Scientist: How does a small helical protein grip a surface where arginines and lysines surround exposed aromatic and aliphatic side chains? That is the problem at this site on a ModE family transcriptional regulator from a Caldisericota bacterium.

The target is: MRRMSTKEGRRARADFGLRLKDGLNLNIRFWLSKKGKIVCASGRINLLENIEKFGSLTKAAKSMNISYRHAWLLIDGMRKAYGRKIIKTRIGGFKGGGAELTEEGKKLIKKFYRCRKEILERLRDVK

The starting 85-residue minibinder is: SEEAEAKAEAEMLKKMYREDPEAALNYLVEKYGFDRRLPEMSEKYDEDEPDEFLKDLLRPSSPAQDRAMPLYLIIVNAAIDAAQQ

Modelled complex:
């Protein structure tokens, strides 16, 4: 499959794993897409969670050790792929700017974790 | 006040973007040094992009550029709201 990635050297990182009874580790990575574009995987969901936690895209980026430009590109990409507002930002005045999730952003987090839960539950019998 | 001026700028940019997106982008570039490549990159960027692309994204932005980036998000969000009418 050559659609997946041009960066095979970076290794796909697992979102979660299960230790099997025979000592193997099952590693899972999944993402949500729309019309062939990646909307989110665990990394982007973590960014949204940190935006909600810190109220700031800058602080969220710092907490994840990525540049502000990187975080911005992730957010703008999610909006374009999903076709929905993901965050709302305020331009700073006296107290500075901020950011918060839209309802669509919050629902996306919930959907991602619901999918994760379903996958884990169905993997119960593989152990 | 700075807050009132920032709010007025955002409202003006929302109107400008709806009428002429290129004019709004030019404003952000001219006043704040906004990197006009960023909206194009965001469409194509994903976790599997080449390392040289990521290195370019990691370059520092100026304080002015950092102010322009949230303004861009505000105006595109407003355009989405308008399109849903």
């Amino acid at each position: 499959m050559r659609r997946m990635s041009t960066k095979e050297g970076r290794r796909a990182r697992a979102d979660f794993g299960l230790r099997l009874k025979d000592g193997l580790n099952l590693n899972i990575r999944f993402w949500l897409s729309k019309k062939g574009k990646i909307v989110c995987a665990s990394g982007r969901i973590n960014l949204l969670e940190n935006i909600e936690k810190f109220g700031s895209l800058t602080k969220a980026a710092k907490s994840m050790n990525i540049s502000y430009r990187h975080a911005w590109l992730l957010i703008d990409g999610m909006r374009k792929a999903y076709g929905r507002k993901i965050i709302k930002t305020r331009i700073g005045g006296f107290k500075g700017g901020g950011a918060e999730l839209t309802e669509e952003g919050k629902k996306l987090i919930k959907k991602f974790y619901r999918c994760r839960k379903e996958i884990l539950e169905r993997l119960r019998d593989v152990k | 006040s700075e807050e009132a001026e920032a709010k007025a700028e955002a409202e003006m940019l929302k109107k400008m973007y709806r009428e002429d997106p290129e004019a709004a982008l030019n404003y952000l570039v001219e006043k704040y040094g906004f990197d006009r490549r960023l909206p194009e990159m965001s469409e194509k960027y994903d976790e599997d992009e080449p390392d040289e692309f990521l290195k370019d994204l990691l370059r520092p932005s100026s304080p002015a550029q950092d102010r322009a980036m949230p303004l861009y998000l505000i105006i595109v969000n407003a355009a989405i709201d308008a399109a849903q009418q």

Colleague: It has to cover the greasy patches without stranding charges. All structures and changes in binding here are computed, not measured. Replacements are always in the binder, and the residues they touch are the target's.

Scientist: Take E3F+N77I. Glu3 grazes Gly93 and Phe94, while Asn77 rests on Lys85 and hydrogen-bonds to the Ile87 backbone.

Colleague: That is predicted to be very damaging, and no reliable pose emerges. Isoleucine's side chain cannot make that hydrogen bond, which may contribute.

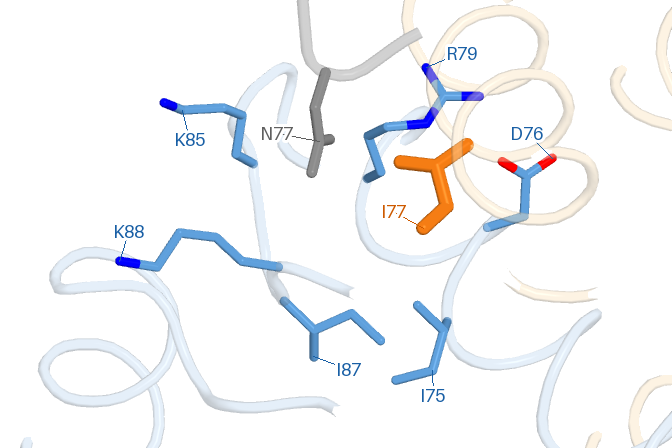
N77I overlaid on the earlier pose near Lys85 and Ile87, with the old side chain gray, the new one orange and target residues blue. Throughout, dashed lines are the polar contacts of just the one model drawn; the description keeps to bonds found in a majority of the models.

Scientist: What about L38R+P39K? Leu38 lies against the target's Trp72 and Leu73, and Pro39's backbone bonds to Lys80.

Colleague: By the model, it is far less likely to bind, and its placement is uncertain. Added positive charge probably suits neither the hydrophobic patch nor the nearby lysine.

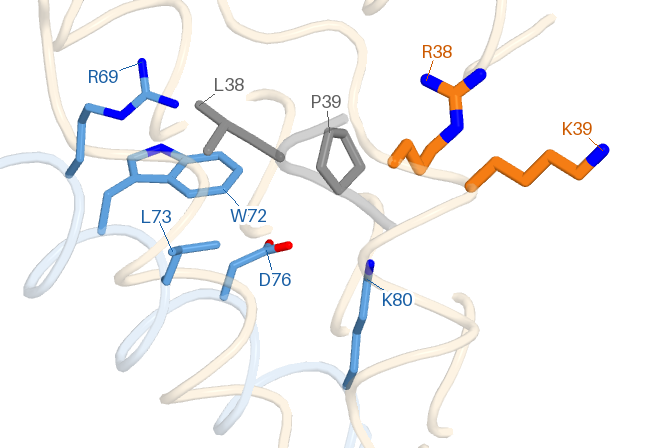
L38R+P39K on the earlier pose, near the target's Trp72, Leu73 and Lys80.

Scientist: L38Q+E43K+V76W changes that leucine too. Glu43 brushes Lys37 and Lys80, and Val76 sits against Arg79.

Colleague: It underperforms badly in silico, without a dependable pose. Losing leucine's hydrophobic cover is one possible cause among the three changes.

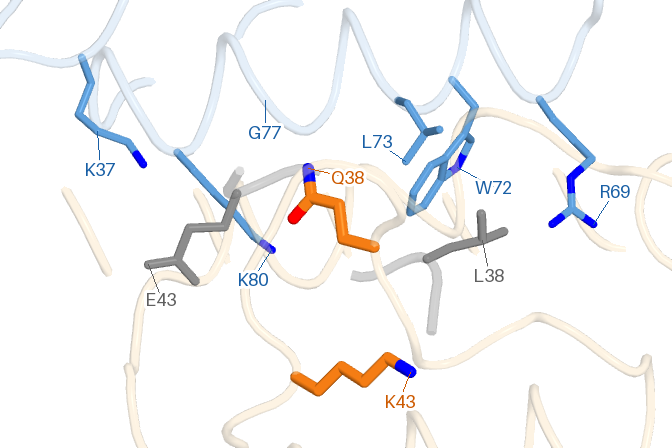
L38Q+E43K on the earlier pose, near the target's Lys37, Trp72, Leu73 and Lys80.

Scientist: And E3T+S42Y+E43Y? Ser42 touches the target's Leu73 and hydrogen-bonds to Asp76 and Lys80; both glutamates are peripheral.

Colleague: Predicted binding is much weaker, and the model cannot settle on an arrangement. Tyrosine may be too large for serine's niche.

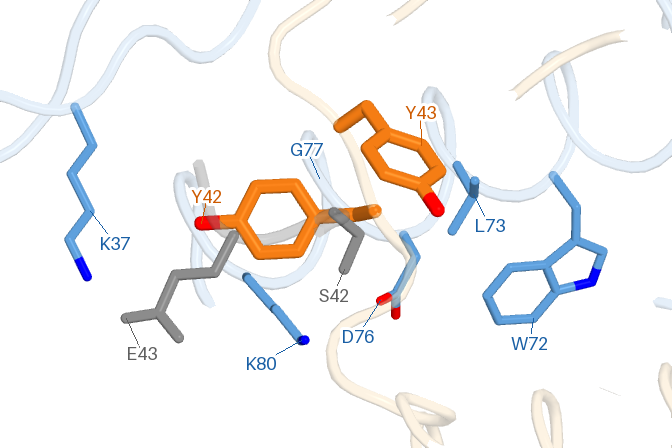
S42Y+E43Y with the target's Lys37, Leu73, Asp76 and Lys80.

Scientist: P39E+D51A replaces the proline beside Lys80 and an aspartate with no steady target contact.

Colleague: It is predicted to be severely damaging, leaving no trustworthy pose. The old contacts don't explain this, since glutamate could keep proline's backbone bond.

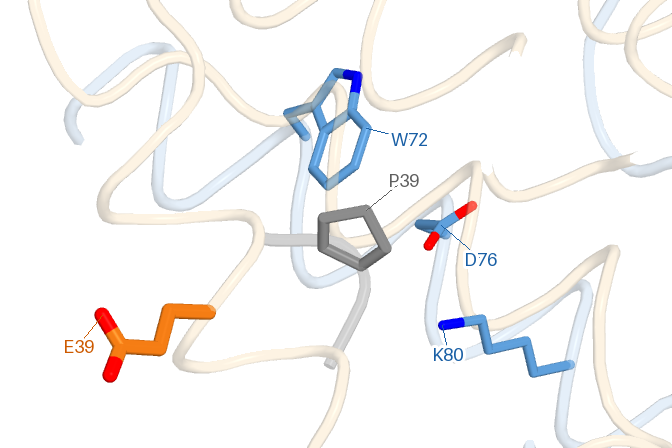
P39E on the earlier pose, near the target's Trp72, Asp76 and Lys80.

Scientist: How does R37A+E43K fare? Arg37 sits near the like-charged Arg69, and Glu43 skims the two lysines.

Colleague: Far worse in silico, with no convincing placement. Removing one repulsion may simply accompany creating another, between the new lysine and the target's pair.

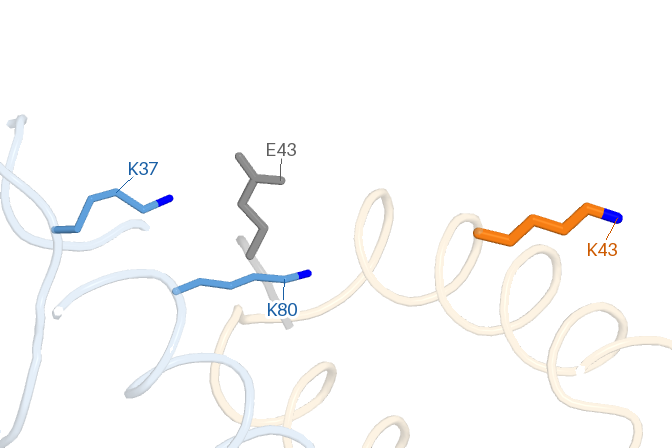
E43K on the earlier pose, beside the target's Lys37 and Lys80.

Scientist: S42E+E43D makes the serine that bonds to Asp76 and Lys80 acidic, and shortens its neighbor.

Colleague: The model finds binding much less likely and the pose unresolved. Glutamate could crowd that niche and repel Asp76.

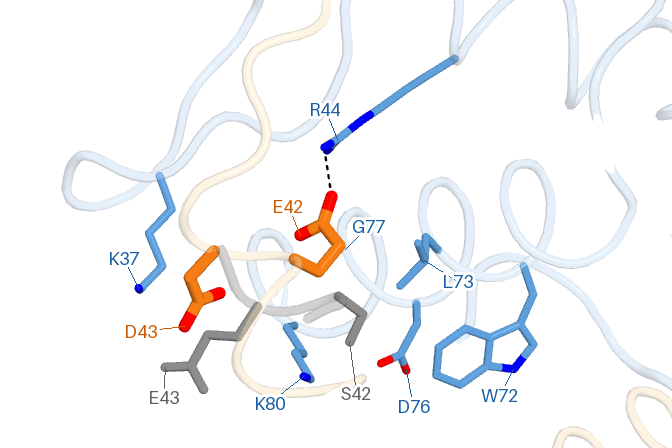
S42E+E43D with the target's Lys37, Asp76 and Lys80.

Scientist: Consider Y45N+L57D+L71W. Tyr45 contacts Arg44, His70 and Leu74; Leu57 contacts the target's Ser67 and Leu73; Leu71 lies on Ile91.

Colleague: It is predicted to bind far more weakly, with no firm pose. Trading an aromatic ring and a leucine for small polar groups plausibly costs hydrophobic packing.

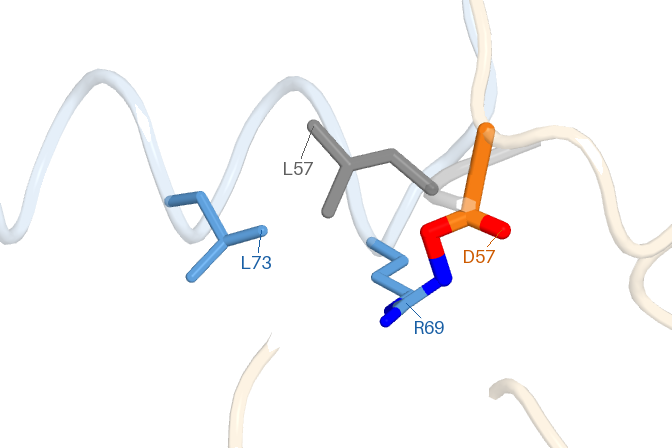
L57D with the target's Arg69 and Leu73.

Scientist: And L58I+R59Y+I80A? Leu58 grazes Ser67, Arg59 lies near Arg69, and Ile80 leans on Arg79 and Lys85.

Colleague: This variant underperforms in silico, and its docking is uncertain. Alanine would cover less of those long side chains' carbon stems, perhaps outweighing any relief of repulsion.

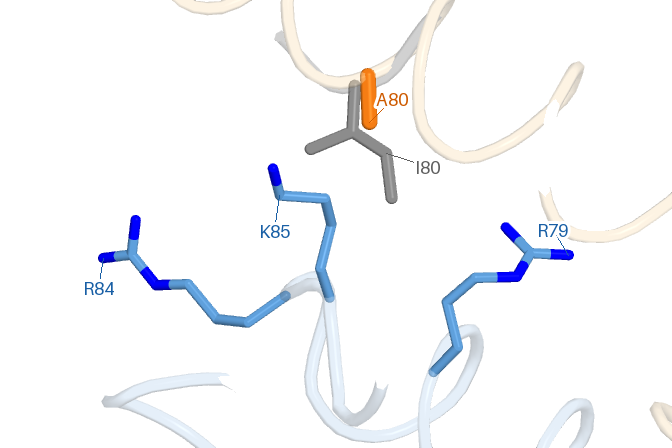
I80A with the target's Arg79, Arg84 and Lys85.

Scientist: L38E+E43Q+V76Y revisits the leucine on Trp72, the glutamate near Lys37 and the valine on Arg79.

Colleague: Binding becomes far less likely, by the model, and no pose is credible. A third polar substitute for Leu38 suggests that spot prefers a hydrocarbon, though each comes with other changes.

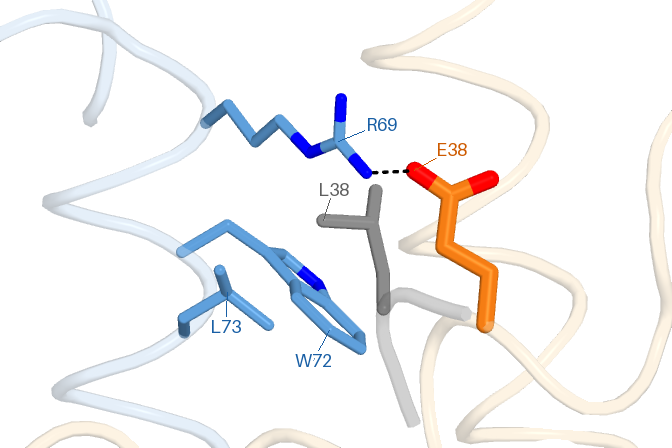
L38E with the target's Arg69, Trp72 and Leu73.

Scientist: What of E2N+E43R+N77Q? Glu2 brushes Gly93, Glu43 the lysines, and Asn77 bonds to the Ile87 backbone.

Colleague: The predicted damage is large, with no well-defined complex. Glutamine keeps the amide but may overreach its partner, and arginine brings positive charge toward lysines.

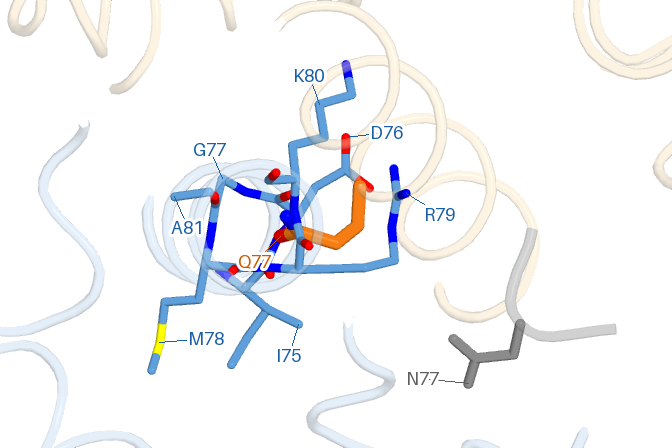
N77Q on the earlier pose, near the target's Ile75, Asp76 and Arg79.

Scientist: Then E47V+S61N+I80V? Glu47 has a backbone bond to Arg10, Ser61 touches Arg69, and Ile80 covers Arg79 and Lys85.

Colleague: It underperforms heavily in silico and cannot be placed reliably. Losing an acid beside so basic a surface might matter, as might the shorter side chain at binder position 80.

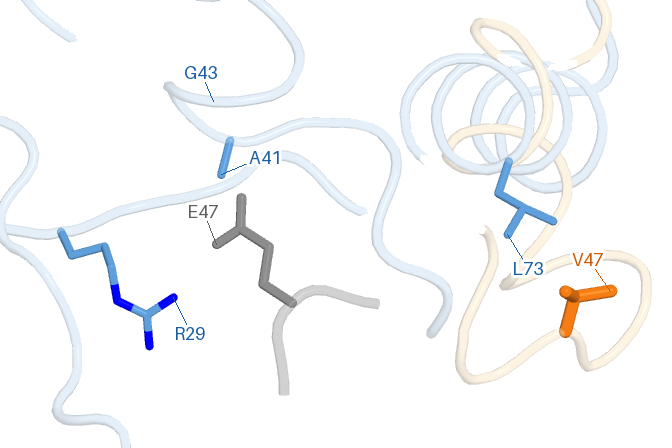
E47V on the earlier pose, near the target's Arg29, Ala41 and Gly43.

Scientist: How about P39L+P70A+L73N? Pro39 bonds through its backbone to Lys80, Pro70 contacts Thr89 and Ile91, and the binder's Leu73 lies on Trp72.

Colleague: It is predicted to bind much more tightly and becomes the best design so far. Leu39 keeps the backbone bond, Ala70 makes only glancing contacts, and Asn73 hydrogen-bonds to Thr89. The binder's Glu2, Leu58 and Arg67 gain hydrogen bonds with Phe94, Ser67 and Gly92, while its Phe34 leaves Trp72. Removing two helical prolines may let the binder seat better, but no replacement can be credited alone.

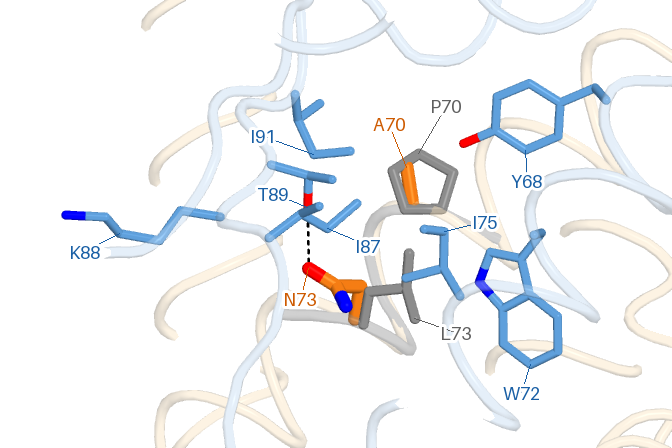
L73N+P70A with the target's Trp72, Thr89 and Ile91.

Scientist: On that design, take E3M+L58I+Y72R. Glu3 skims Gly93, Leu58 contacts Ser67 and His70, and Tyr72 rests on the target's Trp72.

Colleague: Predicted binding weakens sharply, and the pose becomes doubtful. Arginine may be a poor substitute for an aromatic ring on so positive a surface.

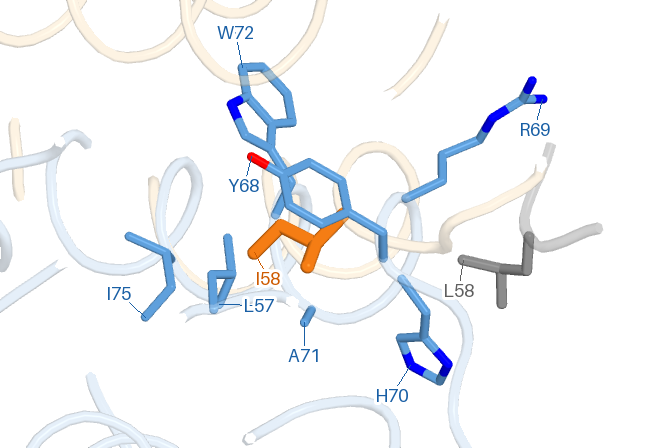
L58I on the earlier pose, near the target's Tyr68, Arg69 and His70.

Scientist: And L54S+V76S? Leu54 has no lasting target contact, and Val76 sits against Arg79.

Colleague: That is predicted to be advantageous, so both carry forward. Ser54 stays off the interface and Ser76 still touches Arg79, while the binder's Met41 and Ile80 gain packing on the target's Leu73 and Arg84. A smaller residue at 76 may allow a closer approach, though Ser54 could act indirectly.

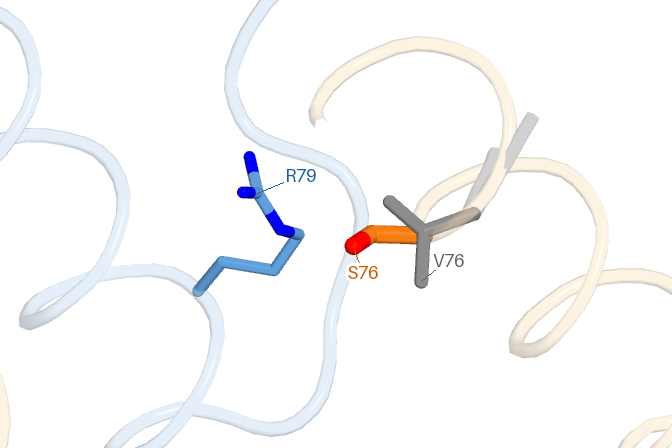
V76S beside the target's Arg79.

Scientist: What does E2D+D48M+D66S do? Glu2 touches Gly93 and bonds to the Phe94 backbone, Asp48 forms a salt bridge with Arg29, and Asp66 lies on Tyr68.

Colleague: It underperforms the best design so far in silico. Asp2 barely reaches its partners, Ser66 stays on Tyr68, and Met48 trades the salt bridge for packing on Arg29, Trp31 and Ile38. The binder's Asp35 pairs with Arg69, but its Arg59 approaches that same charge, and its Tyr45 and Glu47 lose some packing. The lost polar links probably outweigh the gains.

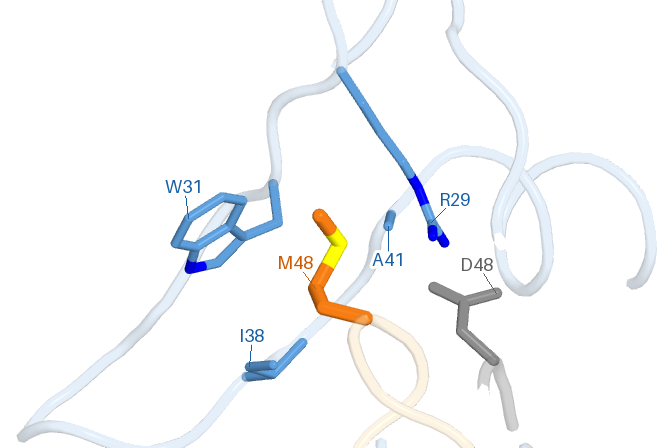
D48M near the target's Arg29, Trp31 and Ile38, with the old binder overlaid on the new pose.

Scientist: And E49T+S61D+I80Q? Glu49 grazes Arg11, Ser61 grazes Arg69, and Ile80 packs against Arg79, Arg84 and Lys85.

Colleague: By the model, it is far less likely to bind, with no secure pose. Glutamine may cover those carbon stems less well than isoleucine.

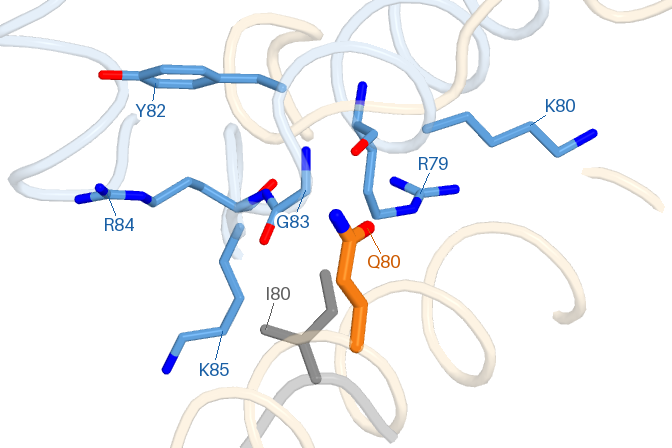
I80Q on the earlier pose, near the target's Arg79, Arg84 and Lys85.

Scientist: Which design is best overall?

Colleague: The one carrying P39L+L54S+P70A+L73N+V76S. It far outperforms the start in silico, with a confidently modelled interface in which Asn73 now hydrogen-bonds to Trp72.

Its sequence is: SEEAEAKAEAEMLKKMYREDPEAALNYLVEKYGFDRRLLEMSEKYDEDEPDEFSKDLLRPSSPAQDRAMALYNIISNAAIDAAQQ

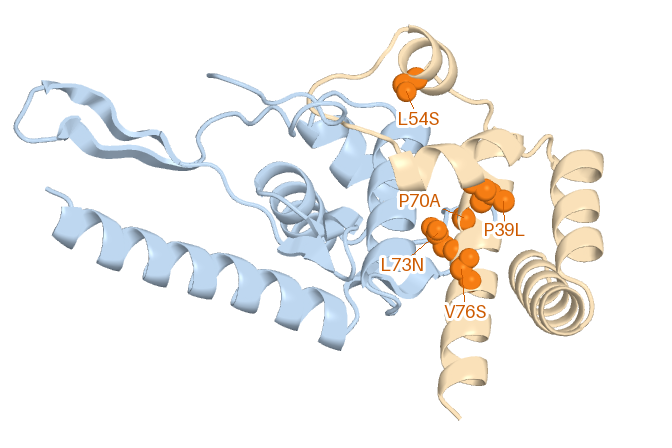
The final complex, with the target pale blue, the binder pale orange and side chains that differ from the start as orange spheres.

Scientist: So what does this target want?

Colleague: The predictions favor hydrophobic cover, with the binder's Leu38, Met41, Tyr45, Met69 and Tyr72 around the target's Trp72 and Leu73, its Leu71 and Ile74 on Ile91, and its Ile80 across the basic side chains. They favor compact polar residues at binder positions 42, 73, 76 and 77, leucine and alanine for the prolines at 39 and 70, and acids at 47, 48 and 81 facing Arg44, Arg29 and Lys85.

Since replacements always come in groups, each preference is an inference. The predictions argue against polar residues at binder position 38, bulk at 42 or 76, replacing Asn77 or Ile80, and adding positive charge near the target's lysines and arginines.